# Substitutions in a minibinder against ribosomal protein bS6

The target is small ribosomal subunit protein bS6 from Desulfobacterales.

Target sequence: MNHYENIVIIDADVGQDDKKALMERLEEQMNRRNGVLIELDDWGTRKLAYEIGKKRQGQYVRIDFCGNGEVVSAMERTLVHDQRVLRFMTIRLEENVDAESLKAAKEPQQAAAESPAETDTSEAEATQTPQAAAVPEEQAEPAAEEKE

Starting minibinder sequence: GYYEIDLRGAKSEEEAMELFEAAIAEIRKEGSPARIIVNLPKSMDPRDLEALLLAMLDAYIKEFP

Co-folded model of the target and the binder:
Amino acid sequence: MNHYENIVIIDADVGQDDKKALMERLEEQMNRRNGVLIELDDWGTRKLAYEIGKKRQGQYVRIDFCGNGEVVSAMERTLVHDQRVLRFMTIRLEENVDAESLKAAKEPQQAAAESPAETDTSEAEATQTPQAAAVPEEQAEPAAEEKE
Amino acid sequence: GYYEIDLRGAKSEEEAMELFEAAIAEIRKEGSPARIIVNLPKSMDPRDLEALLLAMLDAYIKEFP
């Protein structure tokens, strides 16, 4: 059983429900083959450095999992045949791992990382200057509607 | 085709990126779209490698648009 990551780029126009359905399908494929989901990390929509087809943005998802070659093949087959997936890449991180040990290690870290970090929710100083700023004084060049 | 790119010999992120780009260029010469598995060295923590992973993915997209 090996430790893998899939980095997946999904069409930015795909809604949350469809994205969730794809992730559930991938998890089902790995579970059916005794694979184990370790972490699913949604990096959100990002601008592509290079267009894929005519797309200039994509949703990036990192899927951290354990499995054998059959699990990887099933994951890749699902991703290749889904037209909403623009690109993916598979990373092998380690061979001959214990999935339960990896899950246990991730769960404490995931809980800590998931803690509401209210760092810098400090609102920036909404400095409301109470002076009503004068608008640009004359947008009115009445050349447009003098008559017609 | 299916290709495996082995970066486990890389000693730095810069070397890993160089090896990856060279491998992608070789795959490009075969002219077929590829499914790619990349082996990372154990010394490279994937949590600290977001920039490297994004750079590799960008190079992959650039080569196979």

All structures and binding effects here are inferred by computation, not observed experimentally.

## 1. I37→F

Binder I37, on strand 2, rests against target T90. With I37→F the design is predicted to bind better, and this variant becomes the parent sequence. The phenylalanine keeps that contact and also reaches target Y4, V72 and R92, so the ring probably covers surface that isoleucine cannot span. Elsewhere, binder R35 gains a salt bridge to target E76, while some packing is lost.

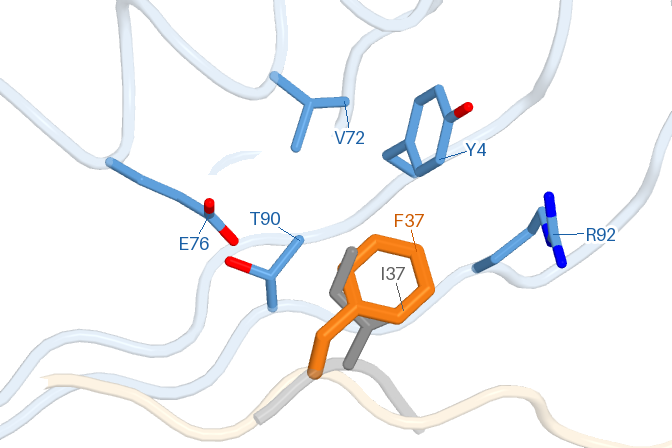
I37→F beside target Y4, V72, E76, T90 and R92, with the old side chain gray, the new one orange and target residues blue. Only one of the repeated predictions is pictured each time, with dashes for its possible hydrogen bonds; the text follows the consensus of the predictions, so the two can differ.

## 2. L53→Y and M56→W

On binder helix 2, L53 touches target I91 and M56 touches target M89. Making both aromatic decreases predicted affinity, so the parent sequence stays. Binder Y53 adds a hydrogen bond to target E5 and contact with target I7, and W56 still meets target M89. However, the salt bridge from binder R8 to target E95 disappears, along with some nearby packing. The bulkier pair may shift how the binder sits.

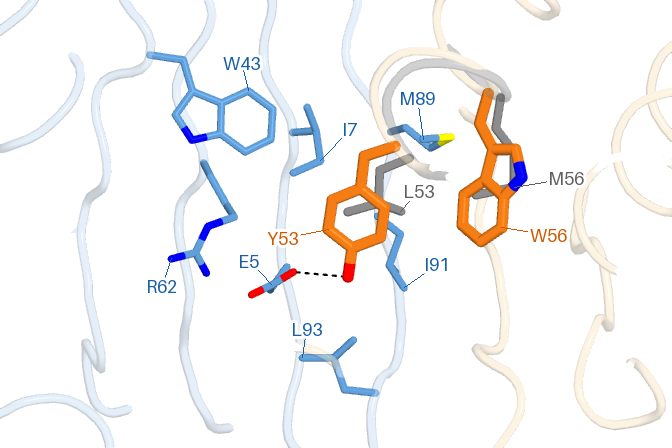
L53→Y and M56→W among target residues including E5, I7, M89 and I91.

## 3. F20→Q and L54→R

Binder F20, on helix 1, lies against target M89, while L54, on helix 2, meets target W43 and Y60. The double substitution is predicted to be strongly deleterious and is dropped. No reliable bound arrangement emerges. Putting polar side chains in place of hydrophobic ones could damage the interface, the binder's own core, or both.

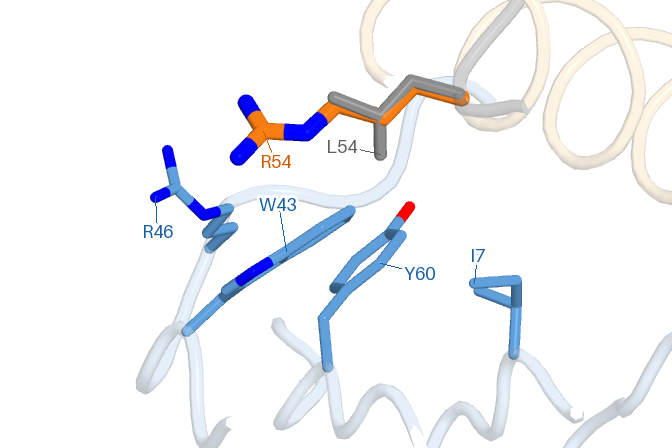
L54→R with target I7, W43, R46 and Y60.

## 4. P65→F

The binder's C-terminal P65 only grazes target E51, I52, G53 and R87. With phenylalanine there, the variant is predicted to bind far worse, and proline stays. The complex is too uncertain for new contacts to be assigned. A large ring may not fit here, but such light original contacts do not explain the size of the loss.

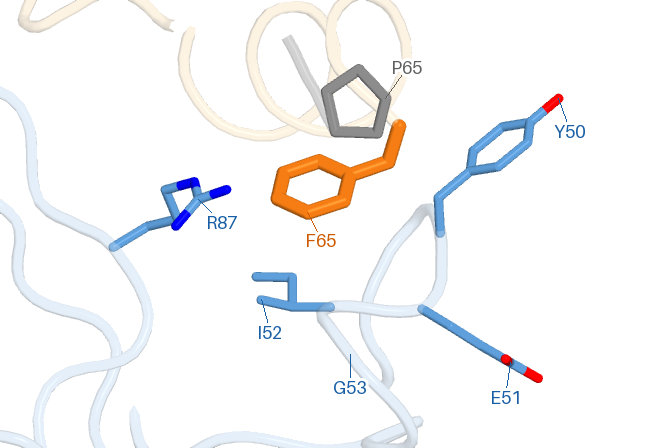
P65→F near target Y50, E51, I52, G53 and R87.

## 5. K42→I

Binder loop residue K42 leans on target E94 and forms a salt bridge with it. Predicted affinity decreases with K42→I, which is not kept. Isoleucine finds no stable partner on the target. A likely reason is that a short, branched hydrocarbon suits this acidic neighbor less well than a long, positively charged side chain.

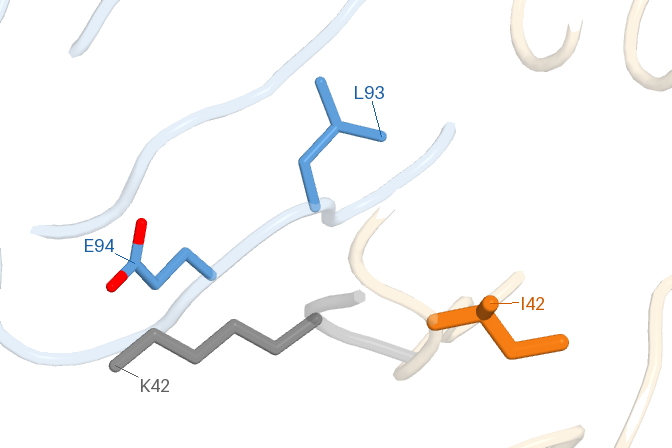
K42→I beside target L93 and E94.

## 6. F64→S

F64, in the binder's tail, hydrogen-bonds through its backbone to target R87. Serine here is predicted to be strongly deleterious, so the parent sequence is unchanged. That bond survives, but a backbone bond between binder I36 and target T90 is lost. The ring may support the binder's own fold and thereby help position strand 2.

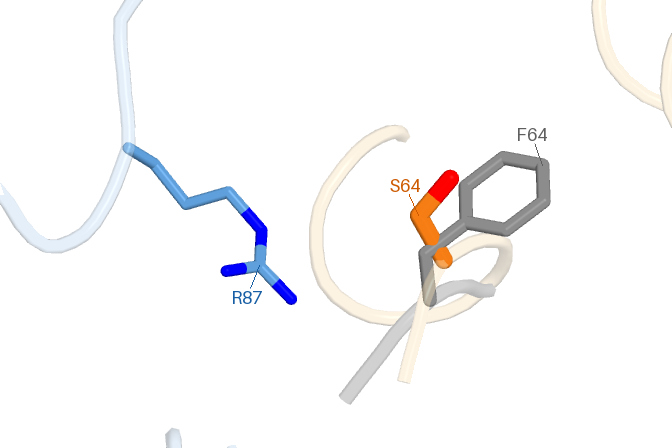
F64→S with target R87.

## 7. K11→R and S43→G

K11 and S43 sit in binder loops, and neither has a persistent contact with the target. Together the substitutions increase predicted affinity, and both enter the parent sequence. The new residues do not engage the target either, so contacts leave the gain unexplained. An effect on loop shape is possible, but neither substitution can be credited alone.

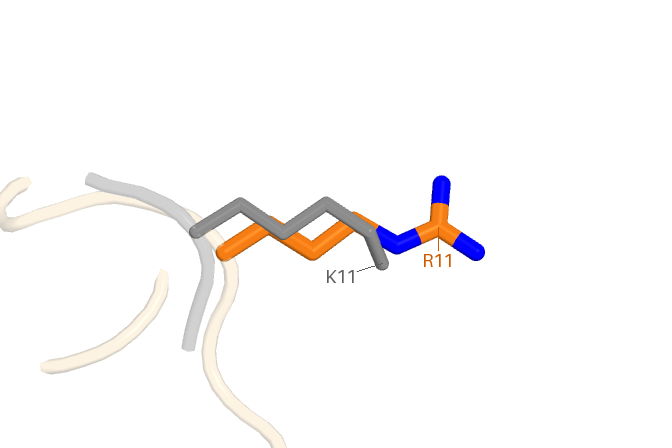
K11→R, with no target residue near enough to draw.

## 8. A10→G

Binder A10 is another loop residue without a regular target partner. The glycine variant is predicted to bind worse and is set aside. G10 likewise has no steady contact, and the loss comes despite a salt bridge gained between binder K42 and target E94. The contacts offer no explanation, although glycine might loosen the loop.

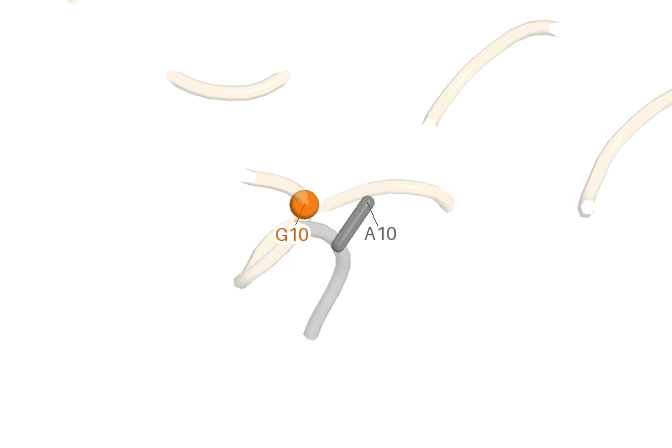
A10→G, with no target residue within drawing range.

## 9. F20→K and V38→Y

Binder F20 and V38 both touch target M89, and V38, on strand 2, also makes backbone hydrogen bonds with target T90 and R92. Predicted affinity decreases sharply when both are replaced, and the variant is discarded. It has no dependable docked structure. A charge in a hydrophobic cluster and an oversized ring on the pairing strand are both plausible causes.

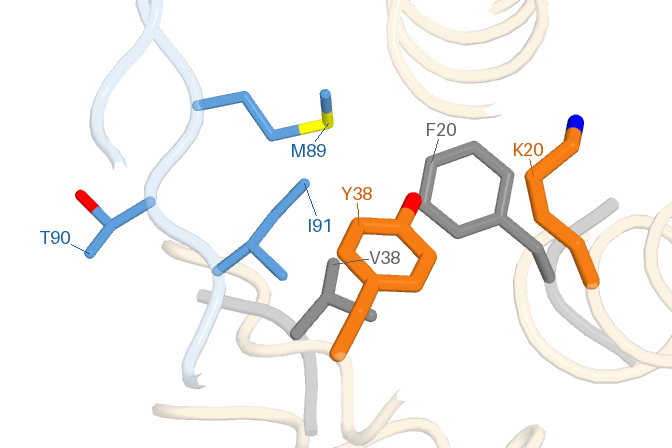
V38→Y and F20→K near target M89, T90 and I91.

## 10. L40→A and I61→T

Binder L40, on strand 2, contacts target I91 and pairs with the backbone of target R92. Binder I61, on helix 2, sits against target Y50 and I52. Shrinking both is predicted to be highly deleterious, so neither change is kept.

A40 retains the backbone bond but touches target L93 instead of I91, and T61 keeps its partners. The backbone bond from binder I36 to target T90 goes, as does the contact of binder M56 with target M89. Less hydrophobic bulk at two separate sites probably loosens the fit.

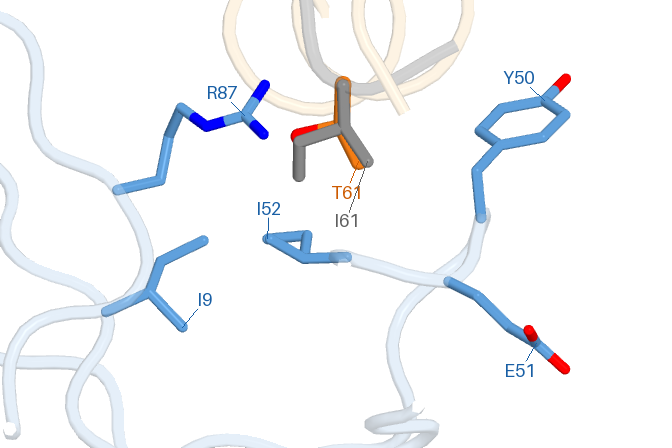
I61→T with target I9, Y50, E51, I52 and R87.

## 11. I61→V and F64→N

This variant changes binder I61, which meets target Y50 and I52, and binder F64, whose backbone bonds to target R87. It is predicted to bind much worse and goes no further. Those contacts all persist, and V61 even adds target R87, so they do not account for the result. As with F64→S, losing the ring is a reasonable suspect, though valine may contribute.

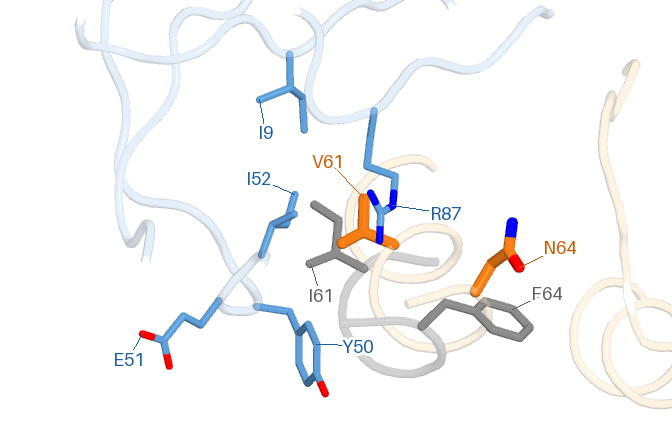
I61→V and F64→N near target residues including Y50, I52 and R87.

## 12. E4→N and I36→M

Binder E4, on strand 1, just brushes target R92. Binder I36, on strand 2, touches target M89 and pairs with the backbone of target T90. The combination decreases predicted affinity, leaving the parent sequence in place. N4 has no lasting contact, and M36 keeps the backbone bond but loses target M89. Either the missing negative charge or the loss of a strand-favoring branched residue could be responsible.

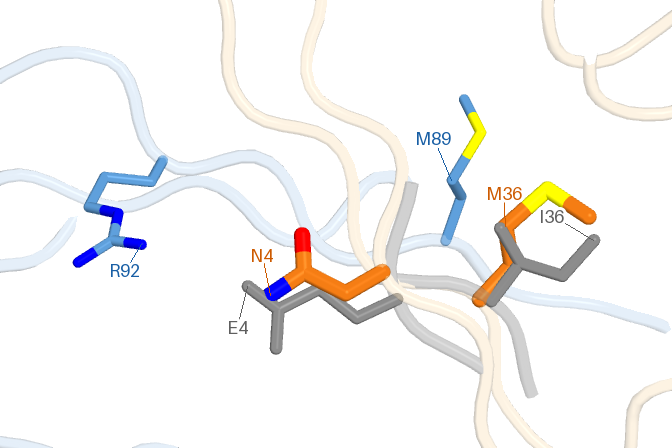
I36→M and E4→N with target M89 and R92.

## 13. I36→S and V38→P

Binder I36 and V38 both contact target M89, and between them they bond to the backbone of target T90 and R92. Replacing them is predicted to be severely deleterious, and the originals stay. No trustworthy binding mode is found. Proline lacks the amide hydrogen used in strand pairing and serine removes hydrophobic surface, so the pairing probably fails.

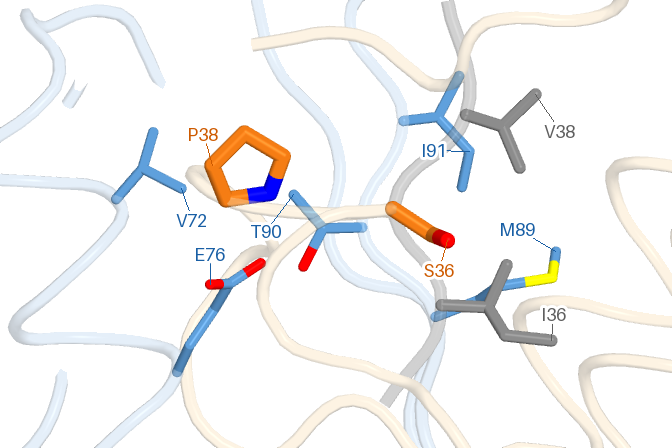
V38→P and I36→S, with the variant laid onto the earlier design's pose, near target V72, E76, M89, T90 and I91.

## 14. E50→Q and L57→V

On binder helix 2, E50 lies against target W43, and L57 sits on target I7, I9 and M89. This variant is predicted to bind worse and is not carried forward. Both new residues keep the same partners, so the cause is not evident from contacts. Valine may fill the hydrophobic patch less fully, or the glutamate's charge may matter.

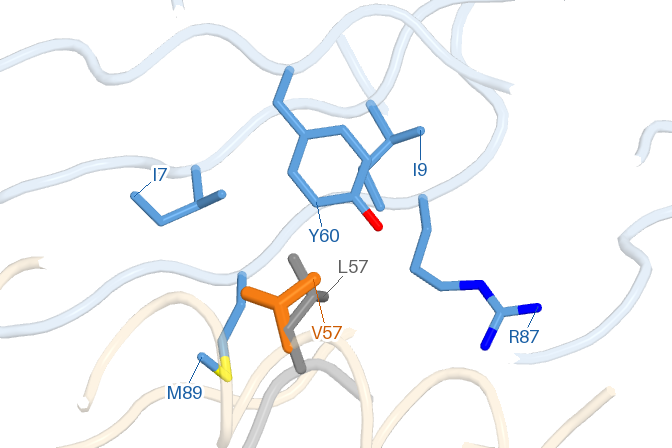
L57→V among target I7, I9, Y60, R87 and M89.

## 15. K62→Q

Binder K62, late in helix 2, rests on target Y50. Predicted affinity decreases with glutamine, so lysine remains. Q62 makes only marginal contact with the tyrosine. Lysine's longer hydrocarbon stem and positive charge likely make it a better partner for an aromatic ring.

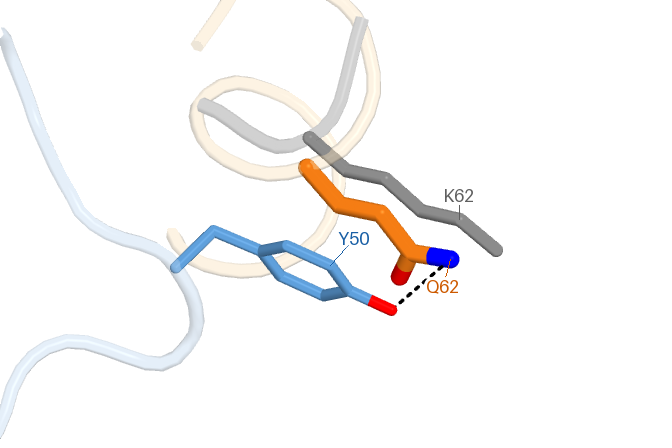
K62→Q beside target Y50.

## 16. D45→S and L53→M

Binder loop residue D45 has no consistent target contact, while L53 touches target I91. The pair of substitutions is predicted to be beneficial and joins the parent sequence. S45 still has no steady partner, but M53 reaches target E5 as well as I91. Binder N39 also gains contact with target R92, and binder I61 with target R87. Flexible methionine may extend the packing more easily than the rigid tyrosine tried earlier, although neither was tested alone.

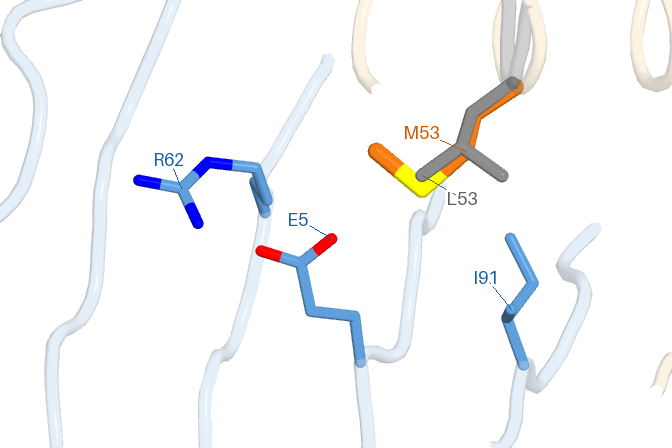
L53→M with target E5, R62 and I91.

## 17. K42→A and L57→M

In the current parent sequence, binder K42 touches target E94 without a salt bridge, and L57 contacts target I7, I9 and M89. Predicted affinity is about the same after both substitutions, which are not adopted. A42 nearly loses contact, while M57 adds target R87 and F88, and binder I61 loses target R87. Gains and losses may cancel, or both changes may matter little.

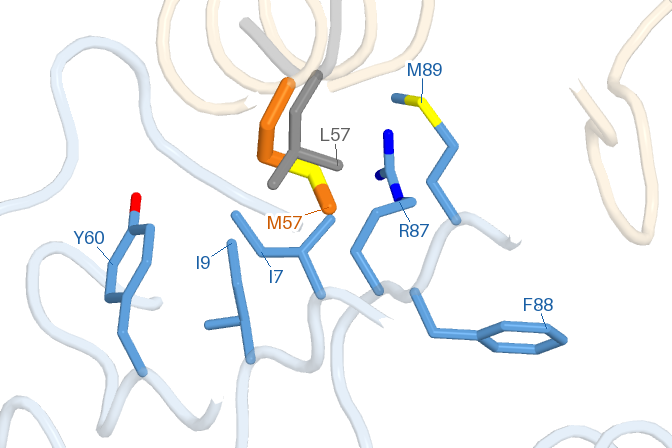
L57→M among target I7, I9, Y60, R87, F88 and M89.

## 18. E50→F

Binder E50, which lies against target W43, is now changed alone. Phenylalanine is predicted to be deleterious, so glutamate stays. F50 keeps the tryptophan contact and adds target R62, while binder I61 trades target R87 for I9. An acidic side chain may suit the neighborhood of target R62 better, which would also fit the variant containing E50→Q.

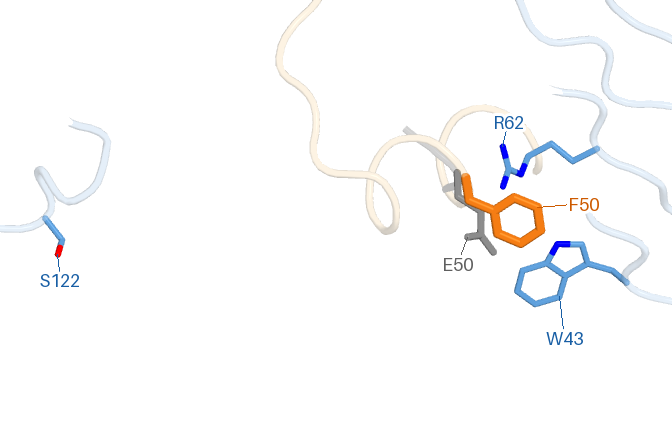
E50→F near target W43, R62 and S122.

## 19. R35→I and L49→R

Binder R35, on strand 2, touches target F88 and forms a salt bridge with target E76. Binder L49, on helix 2, meets target L93. The double substitution is predicted to be roughly neutral, and the parent sequence is retained. I35 gives up the salt bridge and target F88 but contacts target E76 and V80, while R49 still reaches target L93. New hydrophobic contact may offset the lost charge pair.

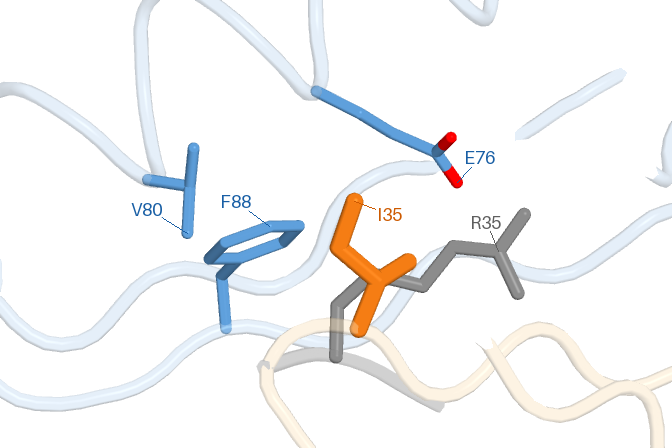
R35→I, with the old binder laid onto the new pose, beside target E76, V80 and F88.

## The resulting design and what the predictions favor

The best design overall is variant 16, carrying K11→R, I37→F, S43→G, D45→S and L53→M. It is predicted to bind far better than the starting design, and its modelled interface is well defined.

Final sequence: GYYEIDLRGARSEEEAMELFEAAIAEIRKEGSPARIFVNLPKGMSPRDLEALMLAMLDAYIKEFP

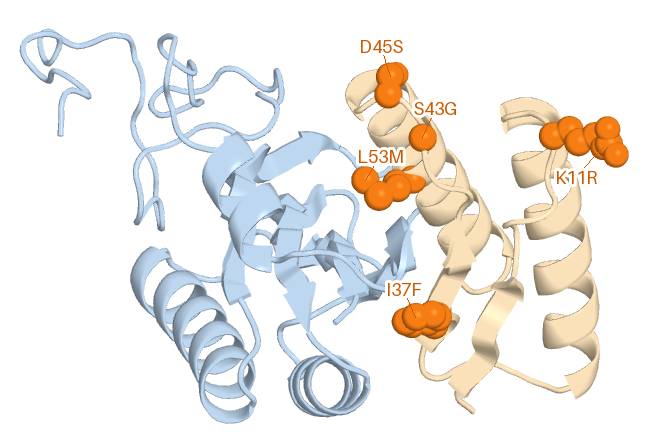
The whole final complex, with the target pale blue, the binder pale orange and side chains that differ from the start as orange spheres.

The predictions favor a binder strand that pairs with the target's strand at T90 and R92, here through the backbones of binder V38 and L40. Branched hydrophobic residues at binder positions 36, 38 and 40 appear to suit this arrangement. An aromatic ring at position 37, reaching target Y4 and V72, is the only gain traced to a single substitution.

Alongside the strand, they favor a helix with a hydrophobic face. Binder M53 meets target E5 and I91, binder L54 meets target W43 and Y60, and binder I61 meets target Y50, I52 and R87. Binder position 57 covers target I7, I9 and M89 with leucine or possibly methionine, and binder F20 and M56 also converge on target M89. Evidence for these positions comes from paired substitutions, so individual preferences are tentative.

Around that core, the predictions favor keeping binder E50 by target W43 and binder K62 on target Y50, and they prefer lysine to isoleucine at binder position 42, by target E94. Binder positions 35 and 49 look more tolerant. Binder F64 and P65 are best kept despite their modest direct contacts.

The changes to avoid are proline in the pairing strand, polar or smaller residues at the hydrophobic positions, and large aromatics at binder positions 53 and 56 together. Added contacts alone are a poor guide, since several variants gain them and are still predicted to bind worse.